The target was a DNA-binding response regulator from Achromobacter.

Target sequence: MRRKQALRRAPRGVIALNIQKSGAPSAIVYIVDDHAEVSDSLFRLLSSIGIHAETFDSISAFQAATRPAVPSCLILDLQLSDGDGLELQARMRELGDHIPIVVVTGFGDIRQTVKAMKAGAIDFLEKPISEQRLLDSVHRALESDVARRAKEQEFETILERYRSLTAREQQVIEMIASGCLNKEVAEQLGISEVTVKAHRASAYRKMQARSFAQLVQMIMKVNPRVAAQALQSPPSRGDDEAGDGE

Starting minibinder sequence: MELSPYVAQMFFNHVMSGGNREVAREIFEDPEFYEALKRALERNGLRREARELEEERRRFLAAQ

Predicted complex (target, then binder):
Amino acid sequence: MRRKQALRRAPRGVIALNIQKSGAPSAIVYIVDDHAEVSDSLFRLLSSIGIHAETFDSISAFQAATRPAVPSCLILDLQLSDGDGLELQARMRELGDHIPIVVVTGFGDIRQTVKAMKAGAIDFLEKPISEQRLLDSVHRALESDVARRAKEQEFETILERYRSLTAREQQVIEMIASGCLNKEVAEQLGISEVTVKAHRASAYRKMQARSFAQLVQMIMKVNPRVAAQALQSPPSRGDDEAGDGE
Amino acid sequence: MELSPYVAQMFFNHVMSGGNREVAREIFEDPEFYEALKRALERNGLRREARELEEERRRFLAAQ
Repeated sequence: MRRKQALRRAPRGVIALNIQKSGAPSAIVYIVDDHAEVSDSLFRLLSSIGIHAETFDSISAFQAATRPAVPSCLILDLQLSDGDGLELQARMRELGDHIPIVVVTGFGDIRQTVKAMKAGAIDFLEKPISEQRLLDSVHRALESDVARRAKEQEFETILERYRSLTAREQQVIEMIASGCLNKEVAEQLGISEVTVKAHRASAYRKMQARSFAQLVQMIMKVNPRVAAQALQSPPSRGDDEAGDGE
Repeated sequence: MELSPYVAQMFFNHVMSGGNREVAREIFEDPEFYEALKRALERNGLRREARELEEERRRFLAAQ
């Protein structure tokens, strides 16, 4: 049983937010605050500028909710009756939930604000909440989430391509990306240099890499050990040309 | 970590006005957070403020 969401106007200069035919909004601001007056005020303000919001009066209610995969941010009051907002923030990060968080804090609580920012909150709102500050924070948070989701999609695409490589192709390109010469790869894997070049060409094609630099960047994203090795490799290996003059 | 210009200005003002010493410690003794604050000031055209903050940090740490 789905409830129809409020219609939205496009936010100024950032994201065109529309209600889709299925009733799922194009972006969502979640509000967790157990003071109904605060939640209602935030909800009305966001609605007045065309931003879809959903309110929760507890951490438990928020954690039980099913969230659609759309750009989102969380406005989180740090002092809740059923828990500590800082602990929620930490737990979400531990579970891989990277929703941008804007914290709400009481007047003059600078110490709690510092702790929230150090824990990764993207911004804060001091009560009583300024309309301009709310708008600026939400726009920046939603932009951040759009960018994060785009990076995640890019990573998943690279990972899918990487997994389409044969085990041998993976071995070859990881060694090449780490700075190994074709002849060193051939020797270590017990295959000919011609075979190494064939695997290398196939891996380039499957990865859809247009340059060696791009291929290395892709491999570093999916295998951090290659990145660490490339940064710390001894200078004794630098032959990217045919032939070896060692 | 990236701080908004508003957050960076607020922390700068608090520290430079002789505010809460515990807050100053939270900022100055955390290198990652301090560098984020300094970058946010510099990125937003507040290089003088960033230099003033660096000198204040040096004084704060020396007084430990």

Every structure and binding outcome described here was predicted by computer, and none was measured.

The first variant carried Y6L, in the binder's first helix, where Tyr6 lay against the target's Phe124 and Arg133. It scored far below the starting design, which served as the template, meaning the best design so far. The variant could not be placed reliably on the target. Leucine may have been a poor substitute for a flat ring that can rest against both aromatic and arginine side chains.

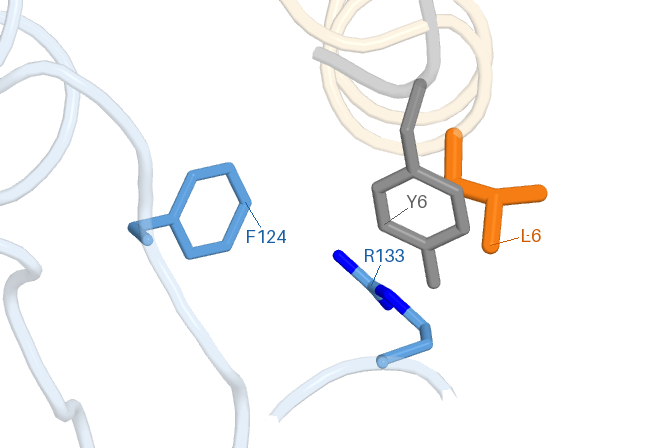
Y6L is shown with the old side chain in gray, the new one in orange, and the target's Phe124 and Arg133 in blue. Here and below, any dashes link polar atoms that lie close in one sampled model; only those that persist from model to model count as bonds in the text.

Y6V replaced the same tyrosine, beside the target's Phe124 and Arg133, with valine. Predicted binding was much weaker than the template's, and again no dependable bound arrangement emerged. Valine is shorter than leucine and less suited to a helix, but the shared result suggested that the loss of the ring or its polar group mattered.

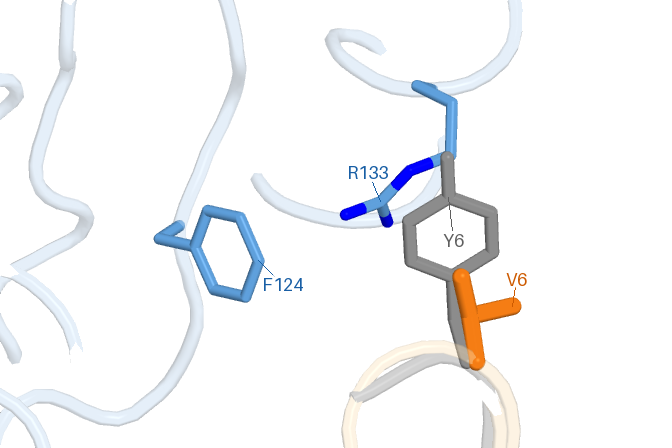
Y6V is shown beside the target's Phe124 and Arg133.

Next, Y6H was paired with F11Y in the first helix. Tyr6 touched the target's Phe124 and Arg133, while Phe11 sat against its Ile110, Thr113, Val114 and Met117. The variant scored above the template and replaced it. His6 kept the contact with Arg133. Tyr11 gave up Met117 but held the other three, and it formed hydrogen bonds to the side chain of Thr113 and the backbone of Thr113 and Val114. These bonds plausibly drove the gain while histidine preserved a polar ring at position 6, though neither mutation was tested alone.

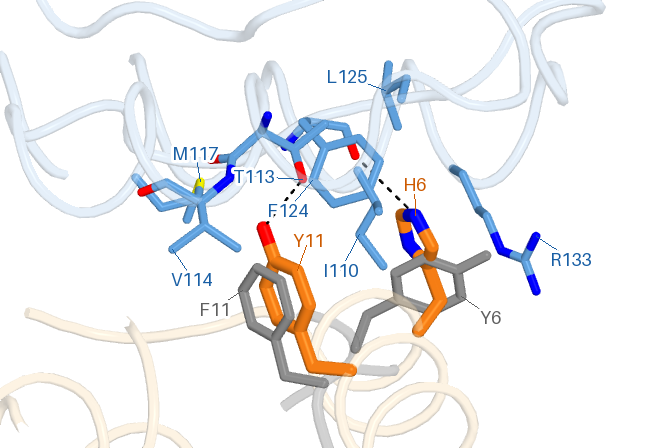
F11Y and Y6H are shown with the target's Ile110, Thr113, Val114, Met117, Phe124 and Arg133.

L3M and E26K were made together. Leu3, in the binder's opening loop, only grazed the target's Met117, and Glu26, in the second helix, made a backbone hydrogen bond to the target's Lys118. The pair was predicted to be very harmful, leaving no trustworthy model of the complex. A lysine at position 26 could have been repelled by the target's Arg111, Lys115 and Lys118, although L3M may also have contributed.

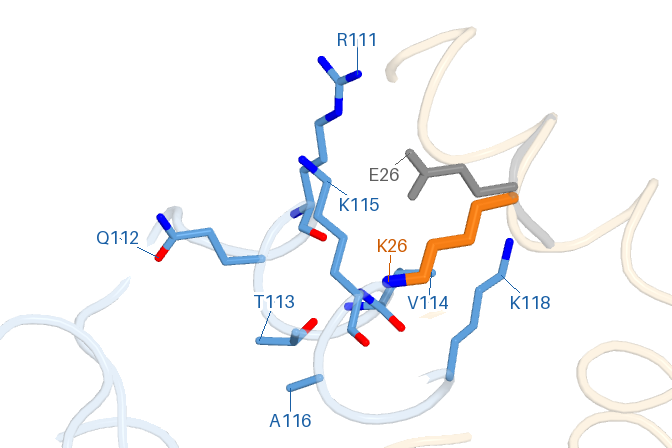
E26K is overlaid on the earlier design's pose, near the target's Arg111, Val114, Lys115 and Lys118.

Another variant combined E2D, H6Q and E26A. In the template, Glu2 of the opening loop brushed the target's Ile122, His6 rested on its Arg133, and Glu26 had the backbone hydrogen bond to its Lys118. The combination scored far below the template, and its position on the target was uncertain. Removing the ring at position 6 fitted the earlier losses there, but the three effects could not be separated.

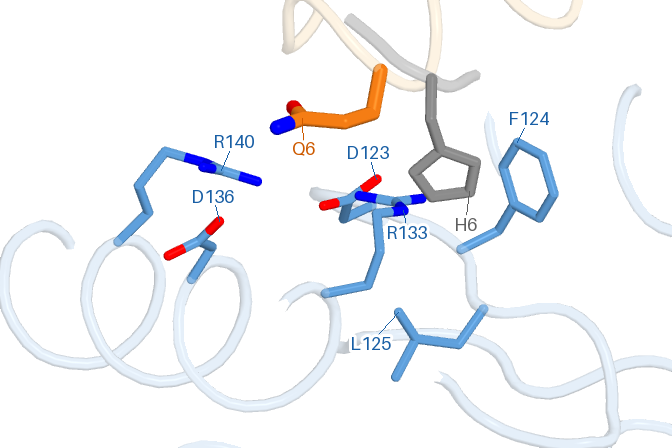
H6Q is shown among the target's Asp123, Phe124, Leu125 and Arg133.

E52M altered the binder's fourth helix, where Glu52 had no lasting contact with the target. The mutation was predicted to be harmless, scoring about level with the template, and was not carried forward. Met52 likewise made no stable contact, which probably explained why removing a charge here mattered so little.

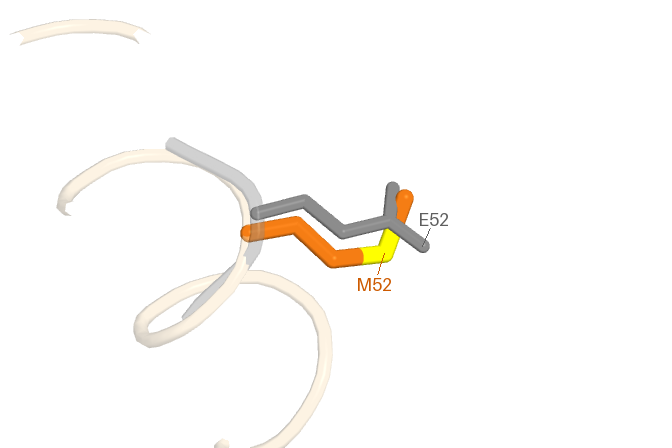
E52M is shown with no target residue near enough to draw.

H14S and F33L each replaced a ring with a smaller side chain. His14, in the first helix, touched the target's Ile110, and Phe33, in the third, lay on its Met117 and Lys118. Predicted binding was weaker than the template's. Ser14 hardly reached Ile110, and Leu33 kept only Lys118. The binder's Met10 picked up Ile110, but its Tyr11 no longer packed against the target's Thr113. Thinner coverage of the target's helix was a likely cause, through either mutation or both.

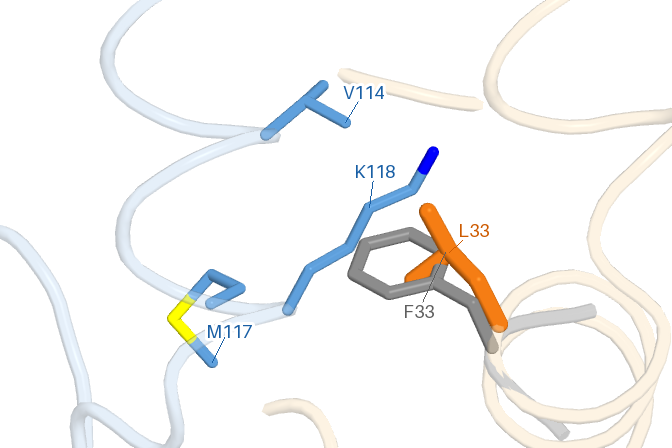
F33L is shown against the target's Val114, Met117 and Lys118.

E22R was then combined with F33V. Glu22, in the second helix, lay against the target's Arg111, and Phe33 covered its Met117 and Lys118. This variant scored far below the template and had no well-defined binding mode. Arginine would bring a positive charge toward Arg111, and valine would fill much less space than phenylalanine, so either could have been responsible.

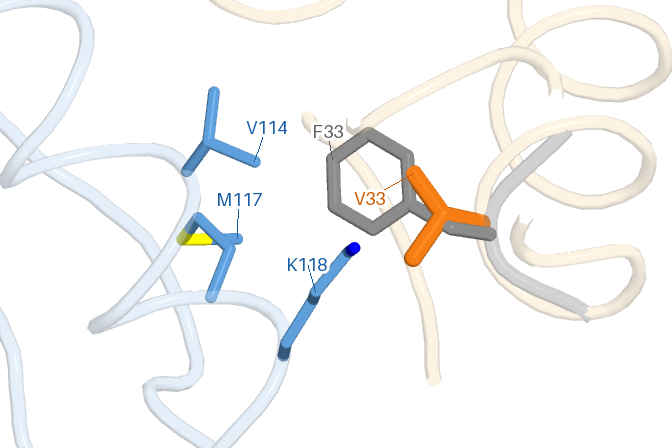
F33V is superimposed on the earlier design's pose, with the target's Val114, Met117 and Lys118.

V23E changed a second-helix valine that nestled against the target's Ile110 and Arg111. It was predicted to be very harmful, and the complex could not be modelled with confidence. Although glutamate can pair with arginine, this position probably needed a nonpolar surface for Ile110 and the hydrocarbon part of Arg111. Partly burying a charge there would carry the cost of stripping away its water.

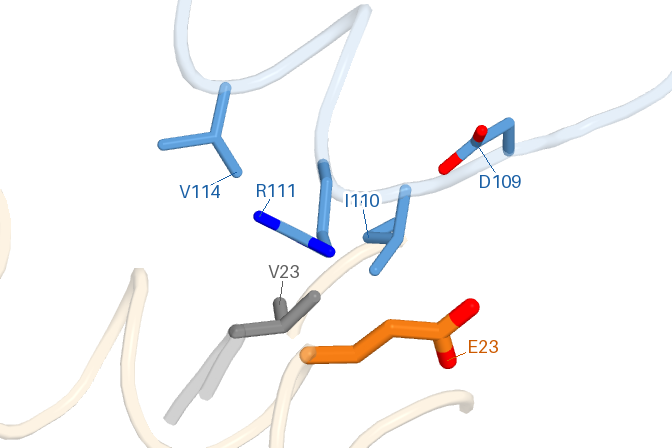
V23E is shown near the target's Asp109, Ile110, Arg111 and Val114.

V23I and I27N both fell in the second helix, where Val23 touched the target's Ile110 and Arg111 and Ile27 just reached its Val114. Predicted binding became much weaker. Ile23 kept both contacts, while Asn27 met Val114 and formed a hydrogen bond to the target's Lys118. However, the binder's Tyr11 lost its packing and hydrogen bonds with the target's Thr113. The mutations may have shifted the helices enough to trade a valuable interaction for a lesser one.

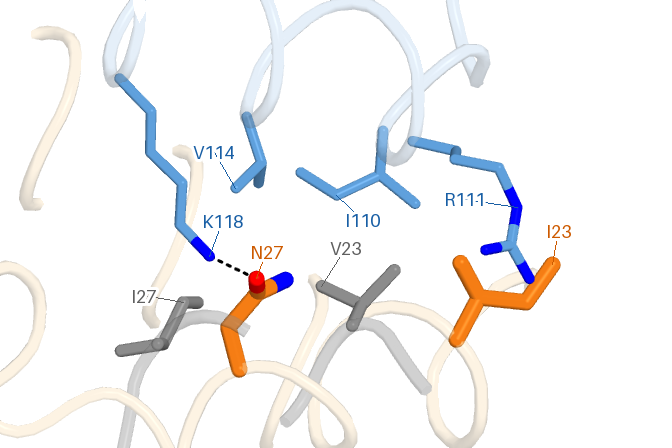
V23I and I27N are shown with the target's Ile110, Arg111, Val114 and Lys118.

M1L and D30Q changed two binder loop residues that both touched the target's Lys118, with Asp30 also forming a salt bridge to it. The variant scored far below the template, and no reliable placement was found. Glutamine can form hydrogen bonds but has no negative charge, so loss of the salt bridge was a reasonable explanation, though an effect of M1L could not be excluded.

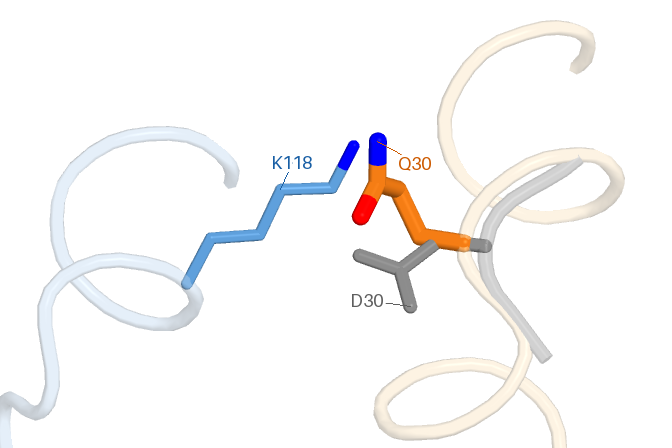
D30Q is overlaid on the earlier design's pose beside the target's Lys118.

E2D was next paired with D30A. Glu2 made only glancing contact with the target's Ile122, whereas Asp30 held the salt bridge to its Lys118. Together the mutations were predicted to be very harmful, and the bound arrangement was again unclear. This pointed further toward a need for Asp30, although that residue was never changed alone.

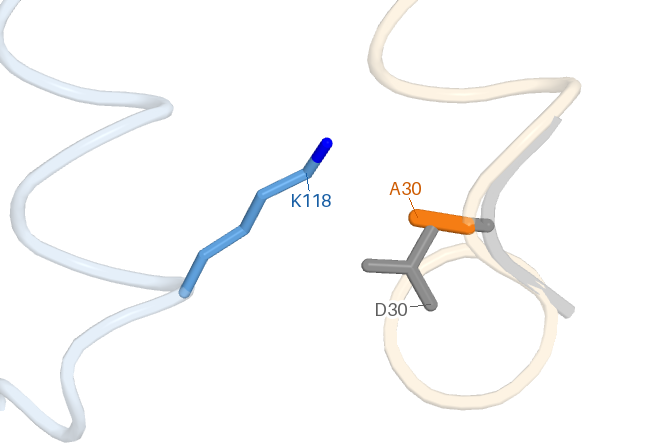
D30A is superimposed on the earlier design's pose next to the target's Lys118.

E26L put leucine in place of the second-helix glutamate that made a backbone hydrogen bond to the target's Lys118. Predicted binding was stronger, and the variant became the template. Leu26 kept that bond and added packing against the target's Val114, while the binder's Met10 gained contact with the target's Glu126. A backbone bond does not require a particular side chain, so leucine could apparently extend the hydrophobic contact without sacrificing it. An acid was not essential here, despite the positive charges nearby.

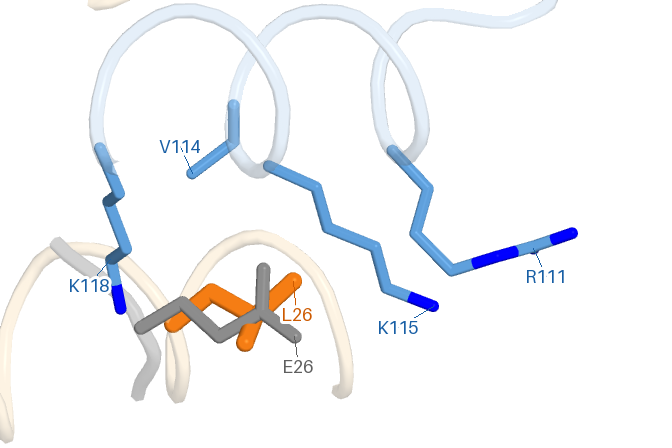
E26L is shown among the target's Arg111, Val114, Lys115 and Lys118.

D30E and F33N were introduced into this template, in which Asp30 paired with the target's Lys118 and Phe33 lay across its Val114, Met117 and Lys118. The variant scored far below the template and yielded no convincing complex. Asparagine would put a small polar group on a largely nonpolar patch. Glutamate kept the charge at position 30, but its extra length may have spoiled the geometry of the salt bridge.

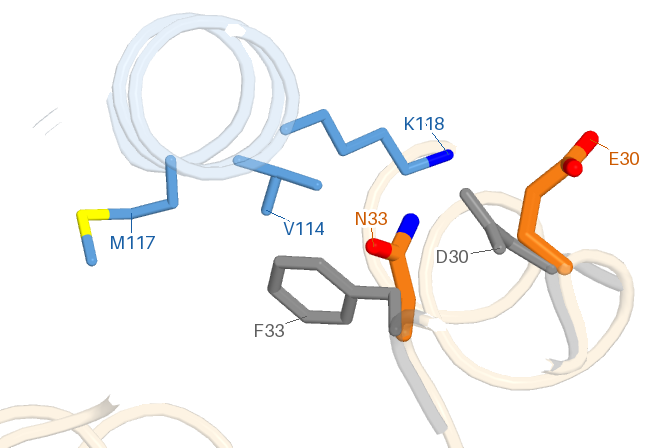
F33N and D30E are overlaid on the earlier design's pose, with the target's Val114, Met117 and Lys118.

E22N and V23I changed neighbors in the second helix. Both original residues touched the target's Arg111, and Val23 also met its Ile110. Predicted binding was much weaker than the template's. Asn22 only skimmed Arg111, although Ile23 retained both contacts and the binder's Leu26 now reached Arg111 too. Losing the negative charge beside that arginine was a plausible cause, but the bulkier Ile23, present in an earlier poor variant, might have shared the blame.

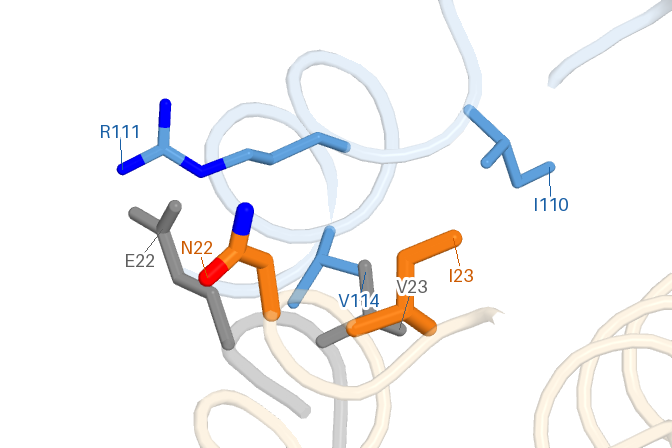
V23I and E22N are shown beside the target's Ile110, Arg111 and Val114.

E22R was also tried by itself, reversing the charge of the glutamate that lay against the target's Arg111. The mutation was predicted to be very harmful. Arg22 still touched Arg111, placing two positive charges close together. Because contact persisted and nothing else was mutated, the result suggested that charge mattered more than packing at this position.

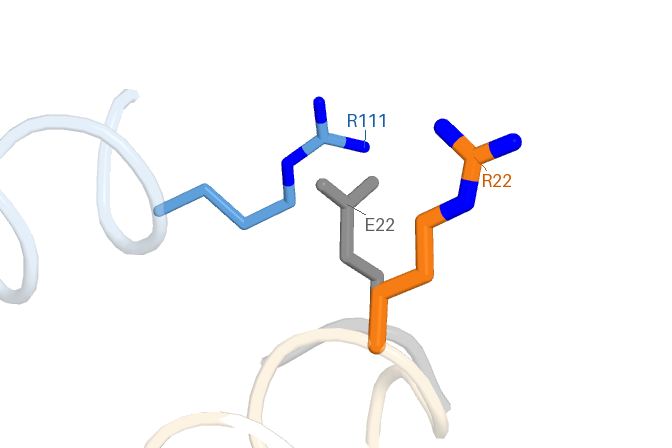
E22R is shown next to the target's Arg111.

S4P, M10T and F12L came as a set. Ser4, in the opening loop, formed a hydrogen bond to the target's Asp123. In the first helix, Met10 touched the target's Phe124 and Glu126, and Phe12 had no consistent partner on the target. The variant scored above the template, and all three mutations were carried forward. Pro4 packed against Asp123 in place of the hydrogen bond, Thr10 kept only Phe124, and Leu12 stayed out of the interface. The binder's Leu26 gained contact with the target's Lys115. Proline may have stiffened the loop leading into the helix, but the contacts did not clearly explain the gain or single out one mutation.

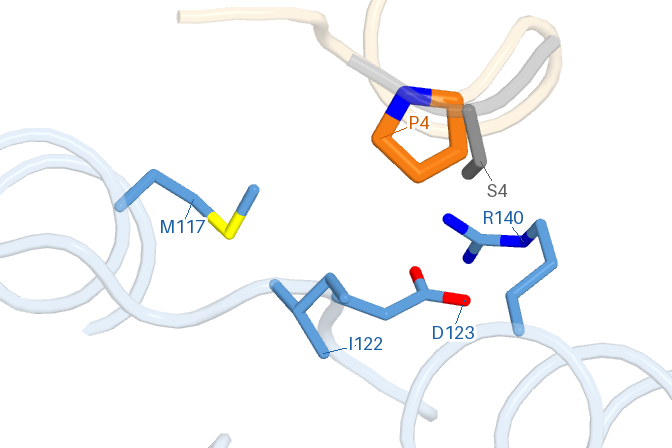
S4P is shown with the target's Met117, Ile122, Asp123 and Arg140.

H14E was combined with E22W. His14 rested on the target's Ile110, and Glu22 in this template both touched the target's Arg111 and formed a salt bridge with it. Predicted binding was far weaker, with no settled position for the binder. The pair would set a charge beside a hydrophobic residue and replace a salt-bridge partner with a bulky neutral ring, and either change could have upset the interface.

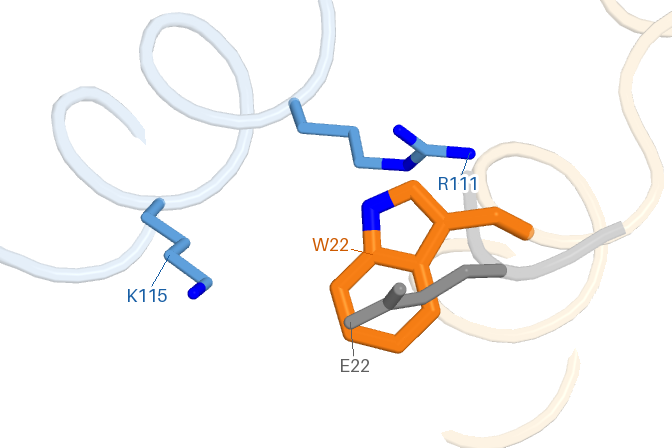
E22W is shown near the target's Arg111 and Lys115.

The best design overall carried S4P, Y6H, M10T, F11Y, F12L and E26L. It scored far above the starting design, and its interface was predicted with confidence.

Final sequence: MELPPHVAQTYLNHVMSGGNREVARLIFEDPEFYEALKRALERNGLRREARELEEERRRFLAAQ

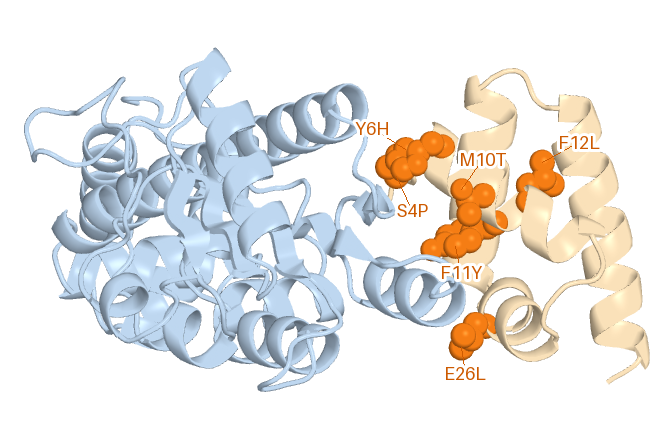
The whole final complex is shown with the target in pale blue, the binder in pale orange, and side chains that differ from the start as orange spheres.

The predictions favored a binder that covered the target's nonpolar helical face at Ile110, Val114 and Met117, along with Phe124 on a strand. At binder position 11 they favored tyrosine, which combined ring packing with hydrogen bonds to the target's Thr113 and Val114. Around it, the binder's Val7, Val23, Leu26, Ile27 and Phe33 supplied hydrophobic contact, and His14 covered the target's Ile110. Leucine at position 26 was the only gain traced to a single mutation. Position 6 appeared to need a polar ring, and in the final design His6 lay on the target's Arg133 and formed a hydrogen bond to its Asp123. Nearby, the binder's compact Pro4 and Thr10 met the target's Asp123 and Phe124, respectively.

The predictions also favored two acidic binder residues, Glu22 opposite the target's Arg111 and Asp30 opposite its Lys118, with more direct evidence for Glu22. Single mutations argued for avoiding leucine or valine at binder position 6, a positive charge at 22 and a negative charge at 23. Combined mutations argued, less conclusively, against replacing His14 or Asp30, shrinking Phe33, enlarging Val23, making position 27 polar or placing lysine at position 26.